# Designing a nanobody against a Rieske domain-containing protein

The target is a Rieske domain-containing protein from Acidobacteriota.

Target sequence: MADFVKVADVSEVGPGSVKQITAKGKVIALCNVGGKFYALDNVCVHRGGPLSEGYLDGNKLECPWHAWQYDVHTGAVTFNPSAKVATYEVKVEGSEVLVAV

Starting nanobody: EVQLQASGGGLVQAGGSLRLSCAASGRTFDDLTMAWFRQAPGKEREFVTAIGPEYDLTSYTDSVKGRFTISRDNAKNTVYLEMNSLKPEDTAVYYCATAEHLGLFGLRNANRVEYWGQGTQVTVSS

In silico complex, binder last:
């Protein structure tokens, strides 16, 4: 059973921004897409690049190493949907962002 | 360490074509995202296009889609910009650009560029 863990205040991750967070030893890229939050495993499936150091364009998160792009809803690589990273459920309570890990 | 040399600019009539080249030295660029920016008189440098190191991933600003094509030749450490159907509003100094560990989305922002080439002037007469 996954537990929700507070990982950030809403103000720490502005719209269009990505922040690295750690919850129960899992390193996660926390994305704010137009005020809605998504959480992906931080390790790019290609060669392990840190997704949280990349940039968003809409619902796509780009790894900074080789520009592999991920759909933040599904964690799937956009040009190869059979490759994906884990996603985590996110909820916002008041000013707090919580991730289920 | 990375040095970029852009060339191929010139004067062309509207509707014409030009091919720009950007040769890189100081290291291979086969793992770098490469971009072109342009700066019209009195304006800020603006993103034109970029190409990723793998899978022919490219990005274009809307005003050039369908007219400009970016490509790369890693054996020659060179990136190209084929410009077709040129318009007077394409008149600008064109710069090639790159940075360590930035992809197509990150390199769209000129403030994140680490290495700029010297510019090459493109002038499109009406």
């Amino acid at each position: 059973m996954a537990d929700f863990v507070k990982v950030a205040d809403v103000s720490e991750v502005g719209p269009g921004s990505v922040k690295q967070i750690t919850a129960k030893g899992k390193v996660i890229a926390l994305c704010n897409v137009g005020g809605k939050f998504y959480a992906l495993d931080n390790v790019c499936v290609h060669r392990g690049g840190p997704l949280s150091e990349g940039y968003l364009d809409g619902n796509k998160l780009e790894c900074p190493w080789h520009a592999w792009q991920y759909d933040v809803h599904t964690g799937a690589v956009t040009f190869n949907p059979s490759a994906k990273v884990a996603t985590y459920e996110v909820k916002v309570e008041g000013s707090e962002v919580l991730v289920a890990v | 360490e990375v040095q970029l040399q852009a060339s191929g600019g010139g004067l062309v009539q509207a509707g014409g074509s030009l091919r720009l080249s950007c040769a890189a030295s100081g290291r291979t660029f086969d793992d770098l995202t490469m971009a072109w920016f342009r700066q019209a008189p009195g304006k800020e440098r603006e993103f034109v296009t970029a190409i990723g190191p793998e899978y022919d991933l490219t990005s274009y600003t809307d005003s050039v889609k369908g007219r400009f094509t970016i490509s790369r030749d890693n054996a020659k450490n060179t990136v190209y910009l084929e410009m077709n159907s040129l318009k007077p509003e394409d008149t600008a100094v064109y710069y090639c650009a790159t940075a360590e560990h930035l992809g197509l989305f990150g390199l769209r922002n000129a403030n994140r560029v680490e290495y700029w080439g010297q510019g090459t002037q493109v002038t499109v007469s009406s």

The target's site combines strand residues Y55, L56, D57, K60, E62, A67, W68 and Q69 with loop residues H46, P64, W65, H66 and F79. Numbering is sequential along each chain, without an antibody scheme. Every structure and binding effect here is computed rather than measured. Each mutant is built on and compared with the running best, initially the starting nanobody.

## The binder's CDR3 and CDR2 loops

Problem: What does L102->A + L104->R do in CDR3?

Solution: Predicted binding is much weaker. Binder L102 originally rests against target Y55, and the backbones of binder residues 102 and 104 hydrogen-bond to target P64 and E62, respectively. The mutant cannot be placed reliably, and neither mutation can be blamed alone.

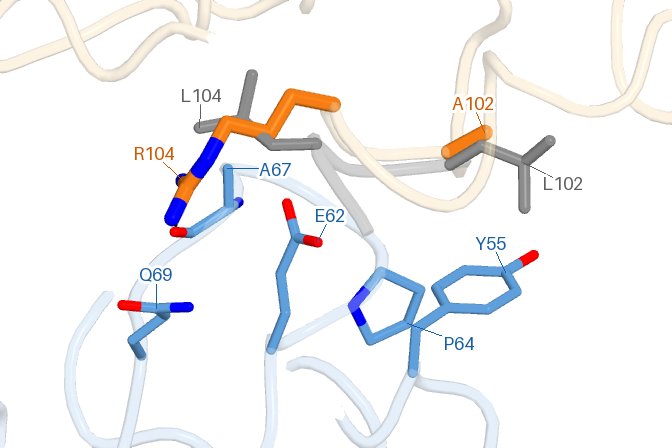
Binder L102->A + L104->R near target Y55, E62 and P64, with old side chains gray, new ones orange and target residues blue. Each close-up shows one of several predicted models, with close polar atoms joined by dashes; the text follows the consensus of the predictions, so the two can differ.

Problem: How does D56->I in CDR2 + L102->I in CDR3 fare?

Solution: The modelled interaction gets stronger, making this the running best. Binder D56 has no consistent contact, whereas I56 lies against target F79, plausibly a better match for that nonpolar ring. Binder I102 gives up leucine's packing with target Y55 but keeps the backbone bond to P64. The credit belongs to the pair.

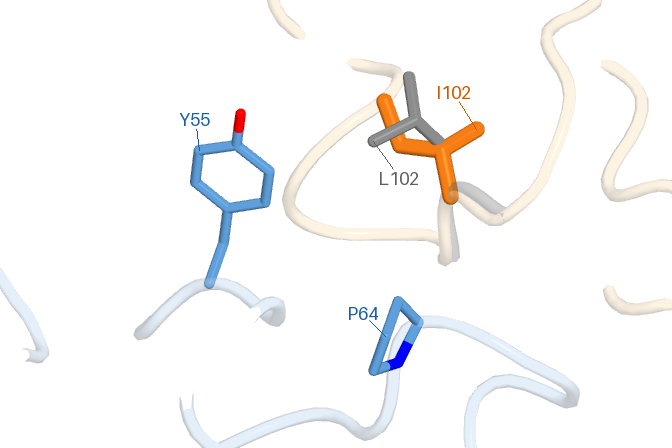
Binder L102->I beside target Y55 and P64.

Problem: What follows from G52->S in CDR2?

Solution: It is expected to help, and is carried forward. The glycine has no lasting contact, while serine grazes target H66 and A67. It may fill a small gap or steady the loop, though such light contact explains little.

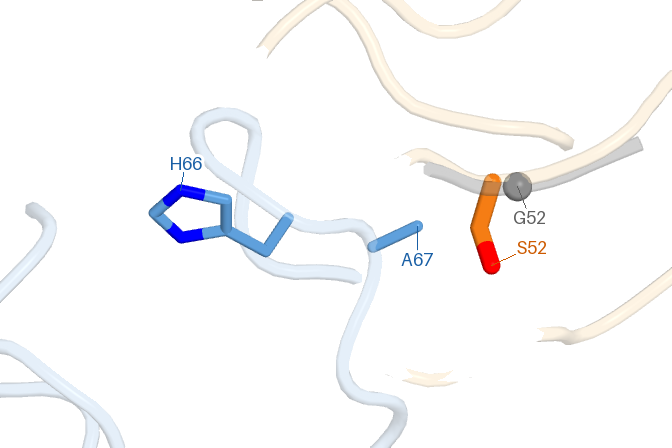
Binder G52->S beside target H66 and A67.

Problem: What is the effect of G106->P in CDR3?

Solution: The mutant is far inferior by the score. The glycine only brushes target Y55 and E62, yet proline leaves the binding position uncertain. Its ring may forbid a backbone shape that the loop needs.

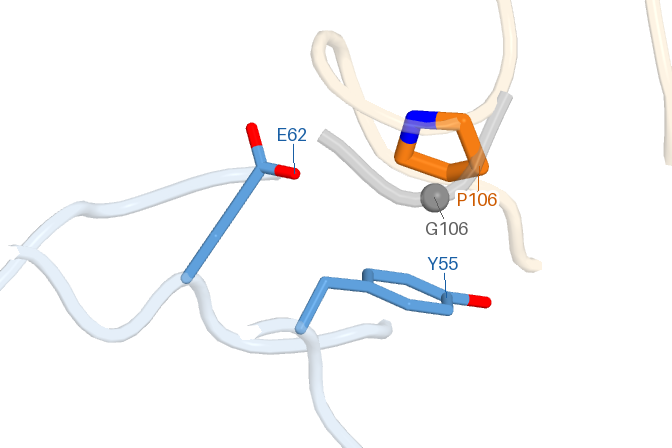
Binder G106->P beside target Y55 and E62.

## Around the target's aromatic side chains

Problem: How does P53->T in CDR2 compare?

Solution: Predicted binding is much weaker. Proline sits against target H66, which threonine hardly reaches. The rigid proline ring probably supplies both a packing surface and a defined loop shape.

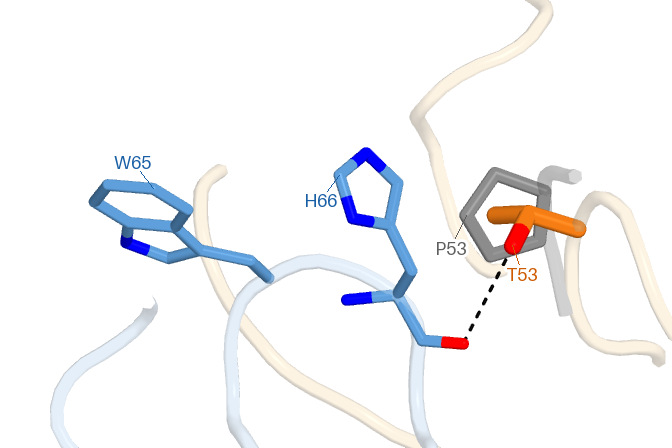
Binder P53->T beside target W65 and H66.

Problem: What happens with F105->V in CDR3?

Solution: The modelled interaction gets weaker. Binder F105 nestles among target Y55, L56, D57, K60, E62 and Q69. Valine keeps the backbone bond to E62 but no longer packs with L56, K60 or Q69, suggesting that it is too small for this patch. Binder D31 also loses a hydrogen bond to target H66.

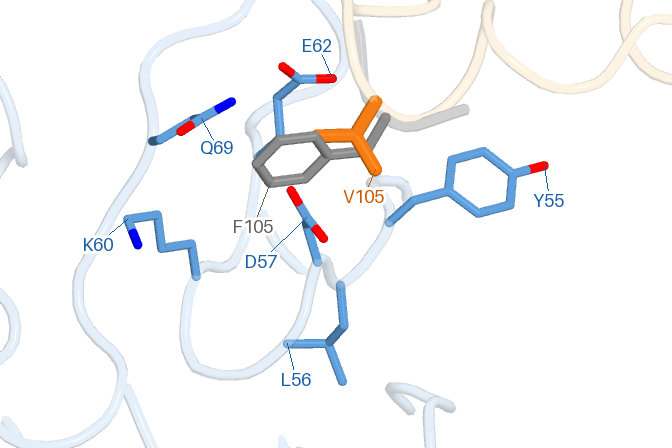
Binder F105->V among target Y55, L56, D57, K60, E62 and Q69.

Problem: What does H101->F do in CDR3?

Solution: Predicted binding is essentially unchanged, and the running best keeps H101. Both rings lean on target W65, so a flat surface may matter more here than histidine's polar nitrogens.

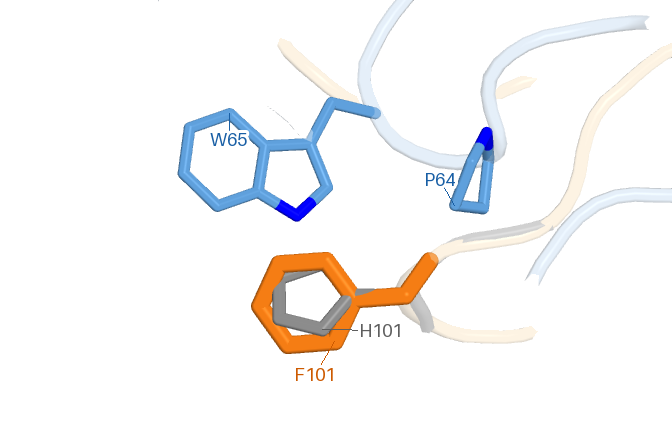
Binder H101->F beside target P64 and W65.

Problem: How does P53->S + F105->M, spanning CDR2 and CDR3, fare?

Solution: The pair is expected to hurt badly. It replaces the binder's proline at target H66 and its phenylalanine on the strands, and no dependable complex emerges. Losing both rigid rings may be responsible, but their shares cannot be separated.

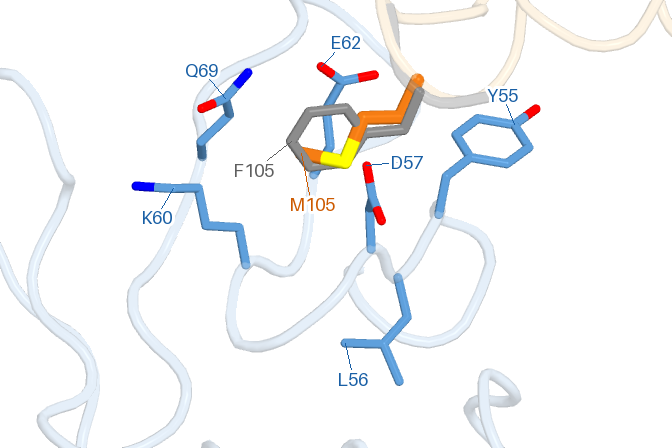
Binder F105->M among target Y55, L56, D57, K60, E62 and Q69.

## Along target E62 and P64

Problem: What comes of G103->S in CDR3?

Solution: The modelled interaction gets far weaker. Glycine skims target E62, C63, P64 and A67, and with serine the nanobody has no clear placement. There may be no room for a side chain, or the loop may need glycine's backbone freedom.

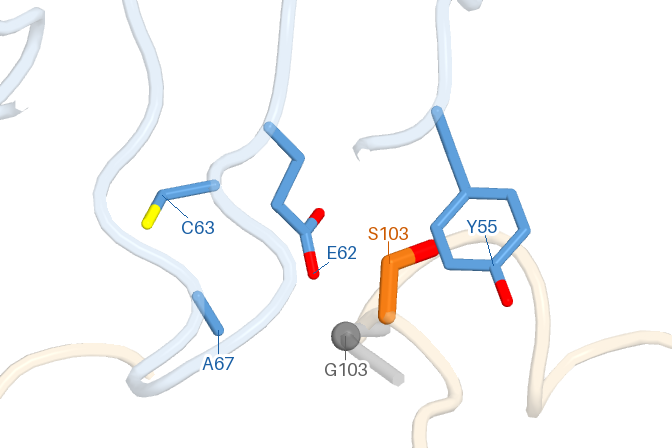
Binder G103->S near target Y55, E62, C63 and A67.

Problem: How does I102->S in CDR3 compare?

Solution: It is inferior by the score. Isoleucine's backbone bond to target P64 disappears, and serine makes only glancing contact with Y55 and P64. A branched, nonpolar side chain may hold this backbone in position better.

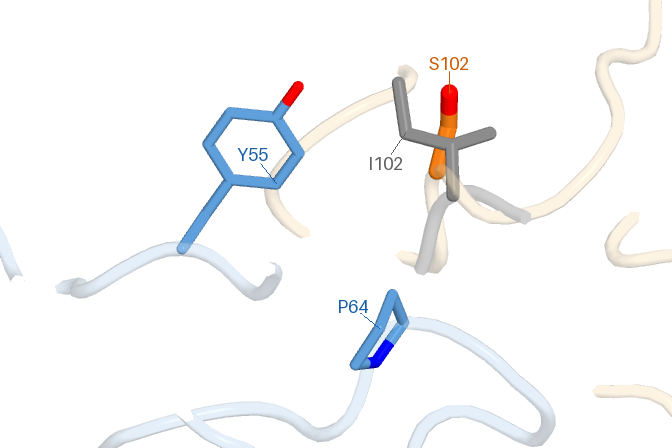
Binder I102->S beside target Y55 and P64.

Problem: What is the effect of F105->Q in CDR3?

Solution: Predicted binding is much weaker. Phenylalanine's broad contact with the target's strands gives way to an unreliable model. Although the patch includes charged residues, a flexible polar amide seems a poor substitute for the ring. Together with valine, this suggests a need for both size and nonpolar surface.

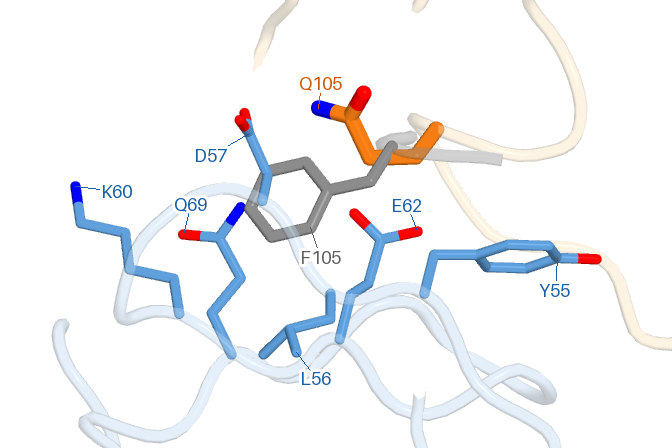
Binder F105->Q among target Y55, L56, D57, K60, E62 and Q69.

Problem: What does P53->M in CDR2 + L104->H in CDR3 do?

Solution: The mutant is far inferior by the score. Binder P53 packs with target H66 and the L104 backbone bonds to target E62, but the new complex is too uncertain to show what survives. Losing proline could be enough, so histidine's own effect is unknown.

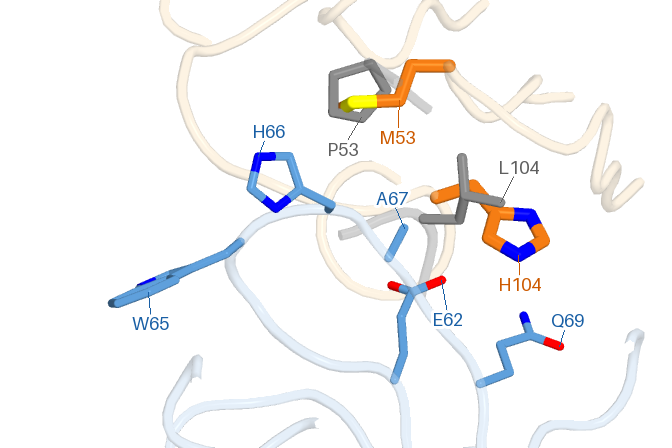
Binder P53->M + L104->H near target E62, W65, H66, A67 and Q69.

Problem: What happens with L104->E + R112->K in CDR3?

Solution: The combination is expected to hurt. Binder E104 retains the backbone bond to target E62 and adds a hydrogen bond to Q69, but brings its negative charge close to that of E62. Binder K112, like arginine, hydrogen-bonds and packs with target Y55. Repulsion is a plausible cause, though neither mutation is tested alone.

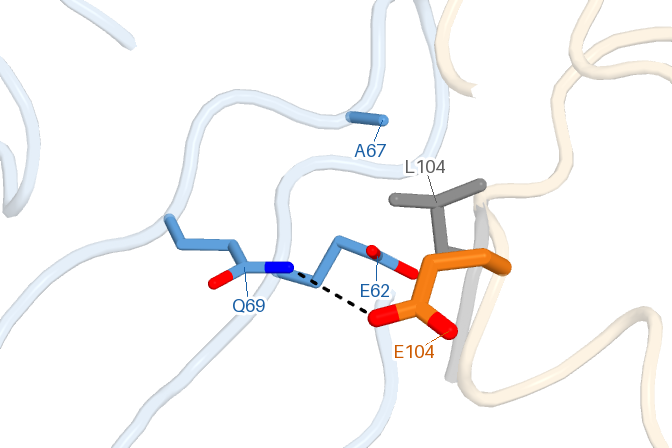
Binder L104->E near target E62, A67 and Q69.

## The target's loops and W68

Problem: What follows from Y55->G in the binder's CDR2?

Solution: Predicted binding is stronger, and this becomes the running best. The tyrosine lies against target W68 and F79, while glycine makes no consistent contact. However, binder E54 gains a hydrogen bond to target W68, and binder I56 re-establishes packing with target F79. Removing the bulky ring may let its neighbours settle into better positions.

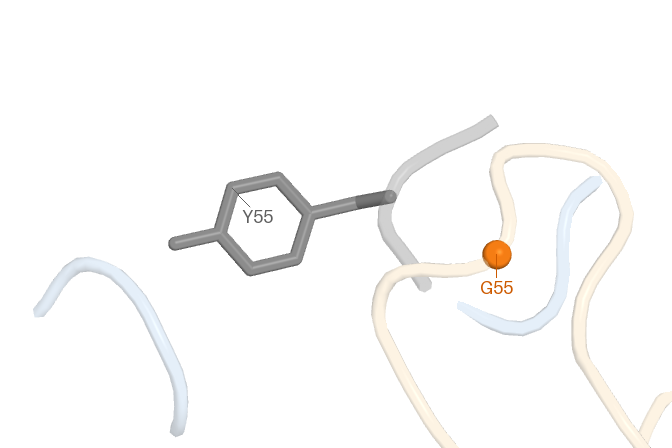
Binder Y55->G, with the old binder overlaid on the new pose and no target residue near enough to draw.

Problem: How does L57->F in the binder's CDR2 fare?

Solution: The modelled interaction stays about as strong, so leucine remains. It already meets target Q69 and F79, and phenylalanine adds A67 and W68. The wider contact brings no evident gain.

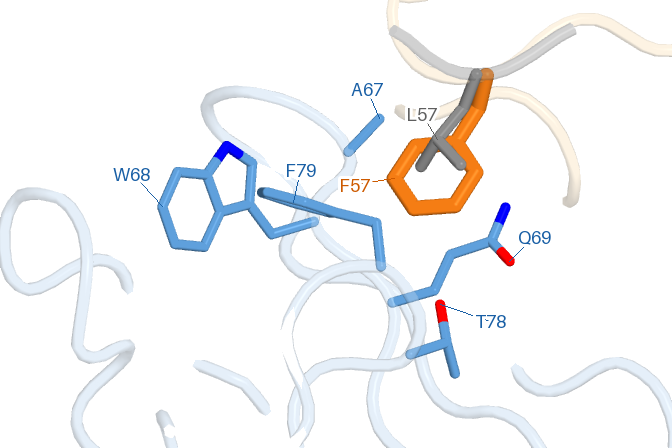
Binder L57->F near target A67, W68, Q69, T78 and F79.

Problem: What does I56->D + I102->L, restoring two starting residues, do?

Solution: It is expected to hurt greatly. Binder D56 loses isoleucine's contact with target F79, while binder L102 regains packing with target Y55 but drops the backbone bond to P64. Binder E54 also loses its bond to target W68, and binder L57 trades target Q69 for A67. This supports the isoleucine pair without showing which matters more.

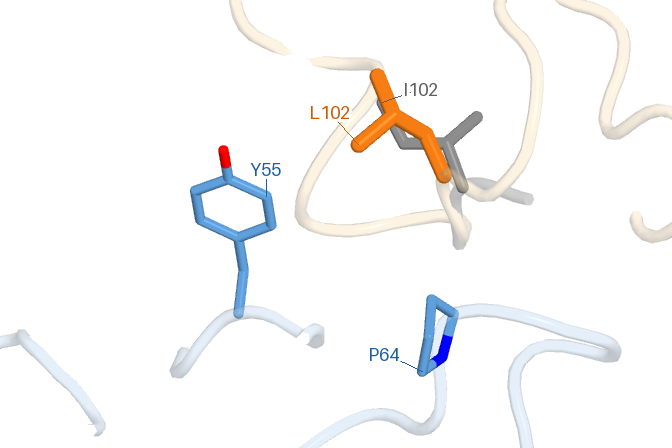
Binder I102->L beside target Y55 and P64.

Problem: What is the effect of P53->Q in CDR2?

Solution: The modelled interaction gets much weaker. Glutamine preserves packing with target H66 and adds a hydrogen bond to the target's W65 backbone. Yet binder D31 loses its bond to H66, and binder E54 its bonds to target H46 and W68. As with threonine, the loss of proline's shape may unsettle the loop.

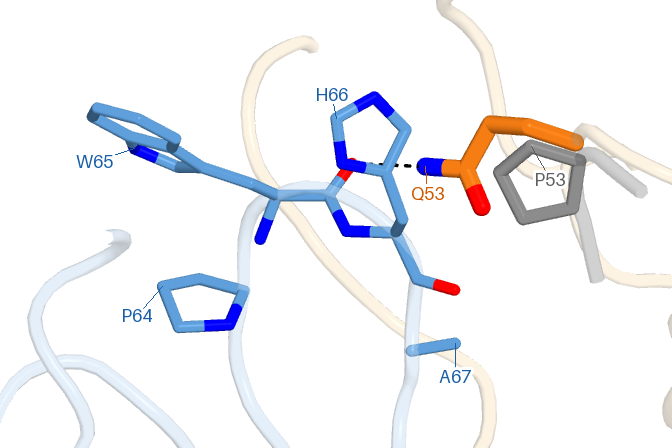
Binder P53->Q near target P64, W65, H66 and A67.

## The whole interface

The best design carries G52->S + Y55->G + D56->I + L102->I. Its interface is modelled with confidence, and its predicted binding is far stronger than that of the starting nanobody.

Final sequence: EVQLQASGGGLVQAGGSLRLSCAASGRTFDDLTMAWFRQAPGKEREFVTAISPEGILTSYTDSVKGRFTISRDNAKNTVYLEMNSLKPEDTAVYYCATAEHIGLFGLRNANRVEYWGQGTQVTVSS

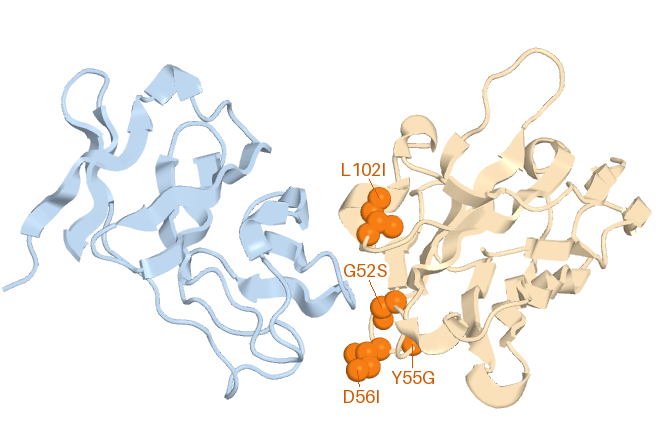
The final complex, with the target pale blue, the binder pale orange and side chains that differ from the start as orange spheres.

In CDR3, the predictions favor a large nonpolar ring at 105 against the target's strands, a ring at 101 against target W65, and glycines at 103 and 106. The backbone bonds to target P64 and E62, with isoleucine preferred at binder 102 and leucine retained at 104. Binder R108 forms a salt bridge with target D57, and binder R112 engages target Y55, though neither is varied alone.

In CDR2, they favor serine at 52, proline at 53 against target H66, glycine at 55, and nonpolar side chains at 56 and 57 against target F79. Binder E54 hydrogen-bonds to target H46 and W68, and D31 in CDR1 to target H66.

The predictions argue against replacing binder P53, G103 or G106, putting small or polar residues at 105, restoring tyrosine at 55 and, more tentatively, placing negative charge near target E62.